# Editing an antibody Fv against an ArsR-type protein

A surface that mixes lysines and glutamates with tyrosines and exposed backbone poses a chemical problem: a binder must pack against it while compensating polar groups for the water they lose. Here that surface belongs to a bacterial HTH ArsR-type domain-containing protein, and the binder is an antibody Fv. All structures and binding outcomes below are computed, not measured.

Target: MGNVCQVAIVHKEKVASVKNNLKDKDLSTLLILGKCFSDSSRIKIFYTLETYKEMCVCDLAAILNASIATTSHHLRFLKKNEIAKSRQDGKVVYYSLANEEILSAVQDFLKLSENISMKI

Starting Fv: VH: QVQLVQSGAEVKKPGSSVKVSCKASGYTFINYFIHWVRQAPGQGLEWMGEINPRRGVADYNQRFKGRVTITADESTSTAYMELSSLRSEDTAVYYCARELKRLNSGLAIWGQGTLVTVSS VL: DIVMTQTPLSLSVTPGQPASISCRSSQSLLDSYGKNYLHWYLQKPGQSPQLLIYEASNRASGVPDRFSGSGSGTDFTLKISRVEAEDVGVYYCMQSLGSSATFGQGTKLEIK

Backbone model:
Amino acid sequence: MGNVCQVAIVHKEKVASVKNNLKDKDLSTLLILGKCFSDSSRIKIFYTLETYKEMCVCDLAAILNASIATTSHHLRFLKKNEIAKSRQDGKVVYYSLANEEILSAVQDFLKLSENISMKI
Amino acid sequence: QVQLVQSGAEVKKPGSSVKVSCKASGYTFINYFIHWVRQAPGQGLEWMGEINPRRGVADYNQRFKGRVTITADESTSTAYMELSSLRSEDTAVYYCARELKRLNSGLAIWGQGTLVTVSS
Amino acid sequence: DIVMTQTPLSLSVTPGQPASISCRSSQSLLDSYGKNYLHWYLQKPGQSPQLLIYEASNRASGVPDRFSGSGSGTDFTLKISRVEAEDVGVYYCMQSLGSSATFGQGTKLEIK
């Protein structure tokens, strides 16, 4: 036996409206942005680049306790998706957050985690 | 009407310290870096350092070799610059300034300047 | 450290004539998106500096269109198409690459 859940009353106009609006959304871009924020190494990179305006690949690798190759992979992924940018200083490559919108998103994301923790 | 209002002129003896304040208004204080720039009489502009007021982390011009401390107080929307072990060549007008955008975009908002005179 | 070198250090201009100020950096100020971290300021007598041009070529709000910036990488130019009396003061370039900044030595502009 158990609890009977009424199968929902379907609001046809609301459902159709949302489905129509979603048809035009570029979900692949949204999923890539989500992936940028859902990795522990990239979160450490975001914290570092929000704290300091830029950081070289070697120092980021030390912060991540990871190889240069692994760290560079994360940074190139962020750069390819316009989340980060780079500059060259001789043999040293520095990375920073791409723009104000990305900086705002990183700050809000980090703040959200603090607010959730405080509820406990 | 974004404003930076600095503390008043000071006269100091060699070997002492000075702490100049920079009160911000008209914007969200922790969203923008604050820079400190000085100008000795008849001389050019010299960058002293900057602070991320959200994280309380500063970066300094190495010329000052640890004599400068830059801090920020979110609760009062005020940045501070403290210069220690004052010498006569530290006589200058000291400016605080805020970036135009949130990332390395030029210094659009300047305080009125604070004259610090170091004399024996 | 990035060294910023301005030329000339001083110039006298007849009102209505053009003026040109050069700024050279010891290394490229260009990022991977093509942005140049080079800015120009005017300090009028007795005043705080004011931003004229940001990111090499963008005029700040309220700056007359007789001011223009150009250049990329290591070589930058500020031009004033017709100098006016209110343009007197000292002009500075500044690099803002990374977590540091450096000013040029300044160029004093006077009216003949």
């Amino acid at each position: 036996m158990g609890n009977v859940c009424q199968v929902a009353i379907v609001h046809k106009e609301k459902v159709a409206s949302v489905k129509n609006n979603l048809k035009d959304k570029d979900l692949s871009t949204l999923l890539i942005l989500g992936k940028c924020f859902s990795d522990s190494s990239r979160i450490k990179i975001f914290y570092t680049l929000e704290t300091y305006k830029e950081m070289c690949v070697c120092d980021l690798a030390a912060i991540l306790n990871a190889s240069i190759a692994t760290t560079s992979h994360h940074l190139r992924f962020l750069k390819k998706n316009e989340i980060a940018k780079s500059r060259q200083d001789g043999k040293v490559v520095y990375y920073s957050l791409a723009n104000e919108e990305i900086l705002s998103a990183v700050q809000d994301f980090l703040k959200l985690s603090e607010n959730i923790s405080m509820k406990i | 009407q974004v404003q930076l209002v600095q503390s008043g002129a000071e006269v100091k003896k060699p070997g002492s310290s000075v702490k100049v304040s920079c009160k911000a208004s008209g914007y969200t204080f922790i969203n923008y870096f604050i820079h400190w720039v000085r100008q000795a009489p008849g001389q050019g502009l010299e960058w002293m350092g900057e602070i991320n007021p959200r994280r309380g982390v500063a970066d300094y011009n190495q010329r000052f070799k640890g004599r400068v401390t830059i801090t920020a107080d979110e609760s009062t929307s005020t940045a501070y610059m403290e210069l220690s072990s004052l010498r006569s060549e530290d006589t200058a007008v000291y400016y605080c300034a805020r970036e135009l955008k949130r990332l390395n975009s030029g210094l659009a908002i300047w305080g009125q300047g604070t004259l610090v005179t170091v004399s024996s | 450290d990035i060294v910023m070198t301005q030329t000339p250090l001083s110039l006298s201009v007849t009102p209505g004539q053009p003026a040109s100020i050069s700024c050279r950096s010891s290394q490229s100020l260009l990022d991977s998106y093509g942005k140049n971290y080079l800015h120009w300021y005017l300090q009028k007598p007795g005043q705080s500096p004011q931003l004229l041009i940001y990111e090499a070529s963008n005029r700040a709000s309220g700056v007359p269109d007789r001011f223009s910036g150009s250049g990329s990488g290591t070589d930058f130019t500020l031009k004033i198409s017709r100098v006016e009396a209110e343009d007197v003061g000292v002009y500075y370039c500044m690099q803002s690459l990374g977590s540091s900044a450096t000013f040029g030595q300044g160029t004093k502009l006077e009216i003949k």

Numbering runs sequentially along each chain. Binder residues are marked VH or VL. Each variant is built on and compared with the template, the best design so far.

## VH N31→L

Does VH N31→L tend to improve or spoil binding?

Prediction: It seems to do neither.

Asparagine and leucine alike only graze target Q107 from CDR-H1, which may explain the tolerance. VH R54 loses its hydrogen bond to target Q107 and VH R55 its packing on target E50, without evident cost. The template stays.

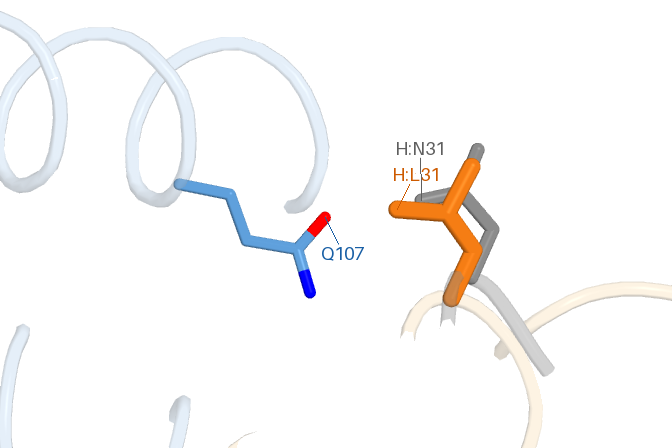
VH N31→L beside target Q107, with the old side chain gray, the new one orange and target residues blue. In every panel, a dashed line is a polar contact in that particular model; some don't hold up in repeat predictions, and the text doesn't count them.

## VH F33→W / VL L97→I

What is your best estimate: does this pair strengthen, weaken or preserve binding?

Prediction: It strengthens it greatly, by this estimate.

In CDR-H1, phenylalanine rests against target K53, while the larger tryptophan reaches Y52 as well. In CDR-L3, isoleucine keeps leucine's contact with target R87. Broader aromatic packing is a plausible cause, though neither edit is tested alone. Both enter the template.

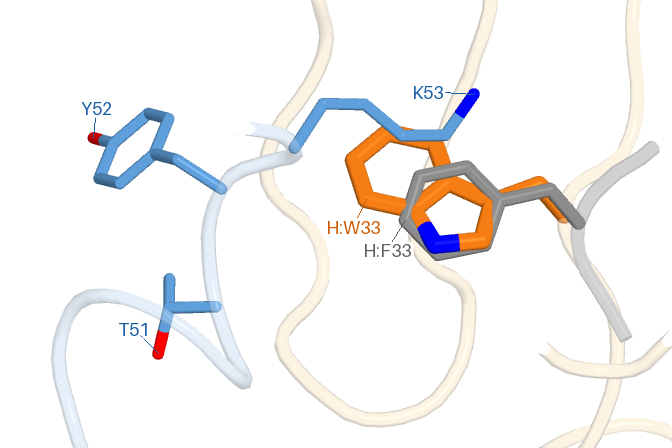
VH F33→W with target T51, Y52 and K53.

## VH R55→Y / VL G98→H

Suppose these edits are introduced. What happens to binding?

Prediction: It probably weakens sharply.

VH R55 in CDR-H2 lies against target Y47, E50 and T51, forming a salt bridge with that glutamate. VL G98 in CDR-L3 skims target K53, E54 and R87. The variant cannot be placed reliably on the target, so its contacts are unknown. Losing the charge or crowding the glycine's space could each be responsible. Neither edit is kept.

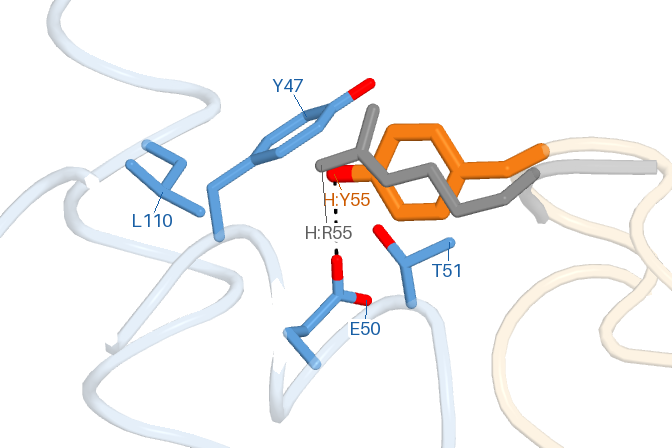
VH R55→Y with target Y47, E50, T51 and L110.

## VH E50→Q

Does binding get worse or better with VH E50→Q?

Prediction: Better, most likely.

This CDR-H2 residue gives up its salt bridge to target K53 but still packs against it. VH E99 already pairs with that lysine, so a second acid may cost more to bury than it repays. Glutamine offers a similar shape without the charge, and it joins the template.

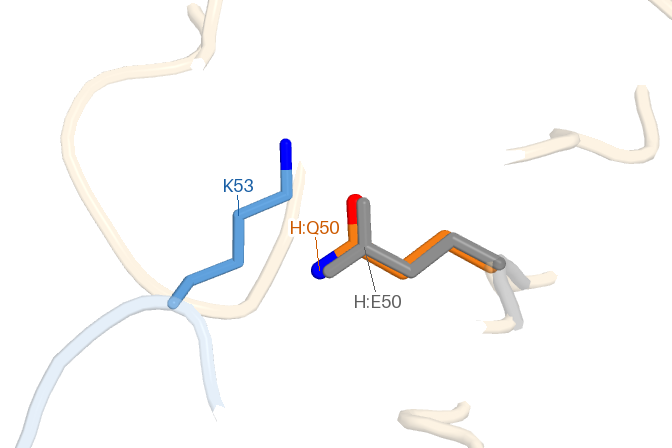
VH E50→Q beside target K53.

## VH K101→N

Would VH K101→N be a gain or a loss for binding?

Prediction: A loss.

Both side chains contact target E100 from CDR-H3, and VH N104 gains a hydrogen bond to target K53, so the contacts do not explain the decline. Lysine may provide longer-range attraction to the glutamate. It stays.

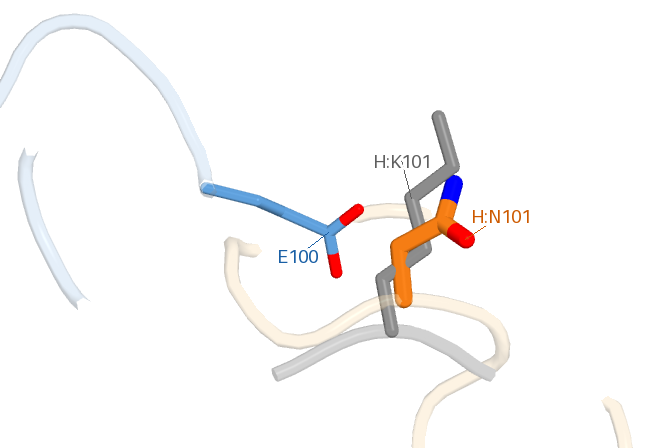
VH K101→N beside target E100.

## VH Q50→E / VL S99→G

Do these edits tend to improve or spoil binding?

Prediction: They tend to spoil it badly.

The salt bridge from VH position 50 to target K53 returns. In CDR-L3, serine brushes target K53 and E54, glycine only E54. VL Y33 also loses its hydrogen bond to the target A84 backbone. The earlier comparison suggests that glutamate bears part of the cost, and glycine may add to it by loosening the loop. The template is unchanged.

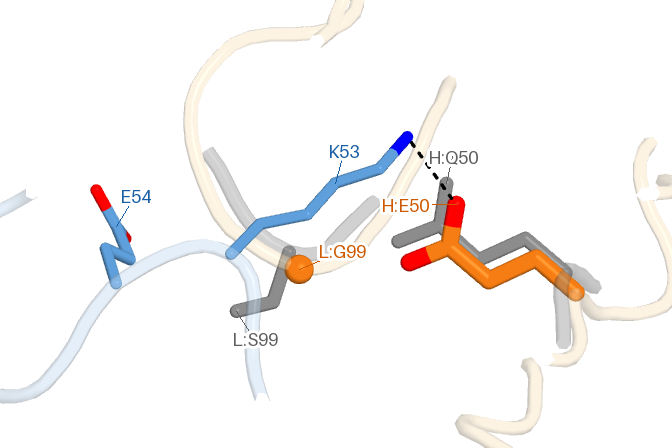
VH Q50→E / VL S99→G with target K53 and E54.

## VH W33→Y

Would you estimate that VH W33→Y strengthens, weakens or preserves binding?

Prediction: It weakens it, by this estimate.

Tyrosine keeps the contact with target K53 and hydrogen-bonds to the T51 backbone, but no longer packs against Y52. VH Q50 gains a hydrogen bond to target K53, while VH R102 loses one to target S104. Tryptophan's broad ring appears worth more than the new polar contacts, and it is retained.

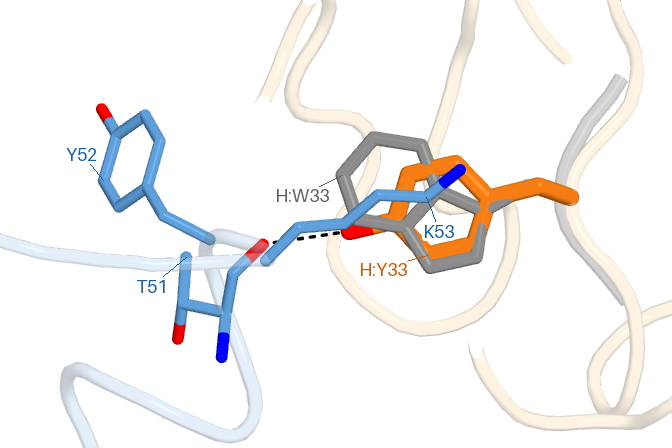
VH W33→Y with target T51, Y52 and K53.

## VH Q50→H

Suppose the binder carries VH Q50→H. What happens to binding?

Prediction: Probably little change at all.

Histidine sits against target K53 as glutamine does, and VH W33 adds packing with target T51. Histidine is usually mostly uncharged, so the tie fits a preference for a neutral polar residue here. The template keeps glutamine.

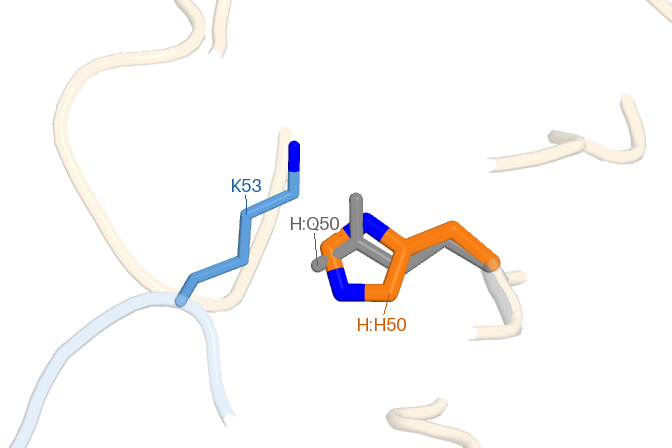
VH Q50→H beside target K53.

## VH R54→N / VH L103→I

Is binding worse or better with this pair?

Prediction: Worse, most likely.

In CDR-H2, arginine forms a salt bridge with target E50 and both packs against and hydrogen-bonds to target Q107. Asparagine manages only a hydrogen bond to that glutamate. In CDR-H3, isoleucine keeps target N99 but trades target L103 for E100. VH Q50 gains a hydrogen bond to target K53. Lost charge pairing or lost hydrophobic contact could explain the result, and both edits are dropped.

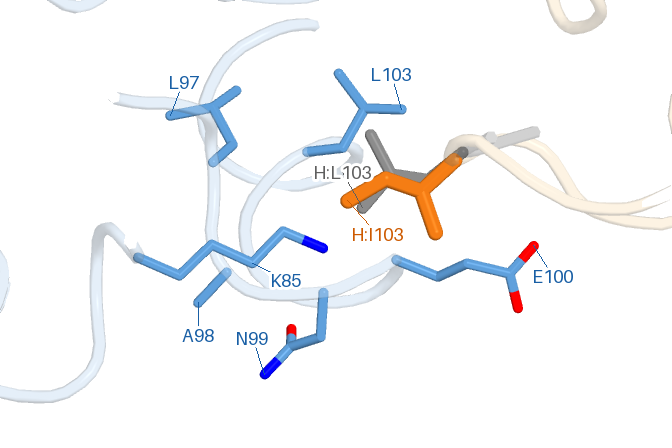
VH L103→I with target residues including N99, E100 and L103.

## VH N52→L

Is VH N52→L a gain or a loss for binding?

Prediction: A large loss.

This CDR-H2 asparagine hydrogen-bonds to the backbone of target E50 and T51. Leucine's side chain cannot, and it hardly meets either residue. VH R54 also loses its hold on target Q107, and VL S32 its packing on target S86, suggesting that the amide helps position the wider interface. Asparagine remains.

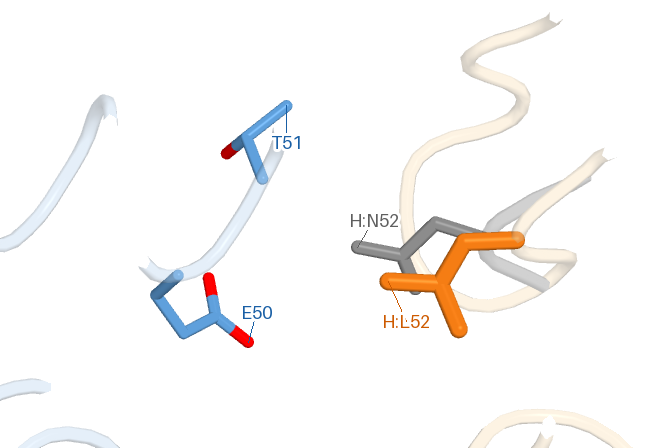
VH N52→L with target E50 and T51.

## VH L103→H

Does VH L103→H tend to improve or spoil binding?

Prediction: It tends to spoil it.

Histidine keeps leucine's packing with target N99 and L103, adds E100, and hydrogen-bonds to the target L97 backbone. VL Y33 gains contacts too, but VH R102 loses its backbone hydrogen bond to target E100. That loss, or the cost of burying a polar ring, may outweigh the additions. Leucine stays.

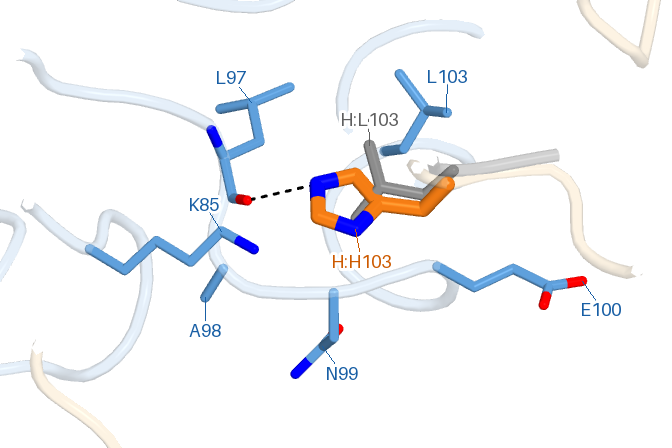
VH L103→H with target residues including L97, N99, E100 and L103.

## VH W33→Q / VL S99→Y

Suppose both edits are made. How does binding respond?

Prediction: It probably weakens a great deal.

Tryptophan's packing on target Y52 and K53 disappears, and glutamine finds no lasting partner. VL Y99 merely grazes target E54. Target K53 gains a hydrogen bond to the VL S96 backbone but loses its packing with VH Q50 and its salt bridge with VH E99. The lysine's enclosure seems to come apart, though either edit could contribute. Neither is adopted.

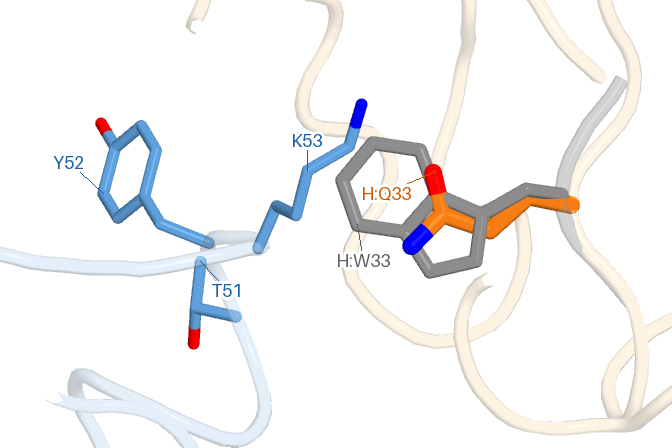
VH W33→Q with target T51, Y52 and K53.

## VH N104→T

Does binding get worse or better with VH N104→T?

Prediction: Worse, most likely.

In the template, this CDR-H3 asparagine lightly touches target K53, whereas threonine brushes E100. VH R102 gains a salt bridge to target E100 and packing on target L103, while VL D31 loses packing on target K85. These mixed changes offer no clear explanation, although a β-branched residue may suit the loop less well. The template holds.

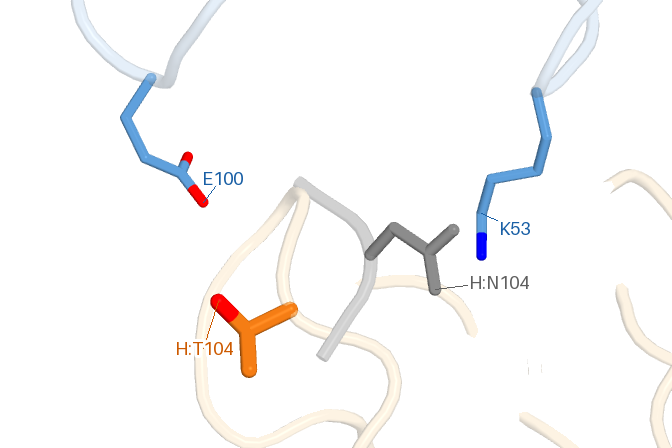
VH N104→T with target K53 and E100.

## VL S32→R

Would VL S32→R be a gain or a loss for binding?

Prediction: A loss.

Serine in CDR-L1 nestles against target strand residue S86, hydrogen-bonding to its backbone through both main chain and side chain. Arginine abandons these contacts and lies against target K79, another positive charge. VL Y33 also loses its bond to the target A84 backbone. Bulk and repulsion probably outweigh the hydrogen bonds gained elsewhere, and serine is kept.

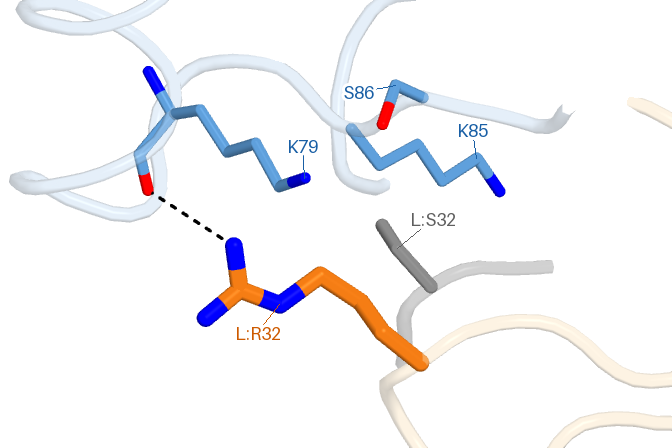
VL S32→R with target K79, K85 and S86.

## VH F33→W / VH E50→Q / VL L97→I

The best design overall carries these three edits. It is predicted to bind far better than the starting Fv, with moderate confidence in the modelled interface.

Final Fv: VH: QVQLVQSGAEVKKPGSSVKVSCKASGYTFINYWIHWVRQAPGQGLEWMGQINPRRGVADYNQRFKGRVTITADESTSTAYMELSSLRSEDTAVYYCARELKRLNSGLAIWGQGTLVTVSS VL: DIVMTQTPLSLSVTPGQPASISCRSSQSLLDSYGKNYLHWYLQKPGQSPQLLIYEASNRASGVPDRFSGSGSGTDFTLKISRVEAEDVGVYYCMQSIGSSATFGQGTKLEIK

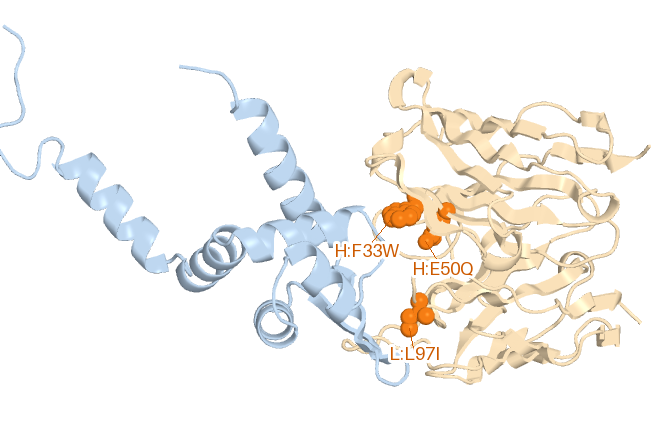
The final complex, with the target pale blue, the binder pale orange and the side chains that differ from the start as orange spheres.

## What this target wants

Around target K53, the predictions favor a broad aromatic at VH 33 that also reaches target Y52, an acid at VH 99, and glutamine or histidine at VH 50. Near target E50 and T51, they favor the backbone-binding amide of VH N52 and, on evidence from paired edits, arginines at VH 54 and 55.

CDR-H3 fares best with VH K101 beside target E100, VH L103 against target N99 and L103, and VH N104 retained. Along the target strand, small polar VL S32 meets the backbone, VL D31 and Y33 engage target K85, and aliphatic VL I97 covers target R87.

The predictions argue against a second acid beside target K53, a smaller residue at VH 33, a nonpolar one at VH 52, and a bulky positive one at VL 32. An extra hydrogen bond or salt bridge does not by itself mean stronger predicted binding.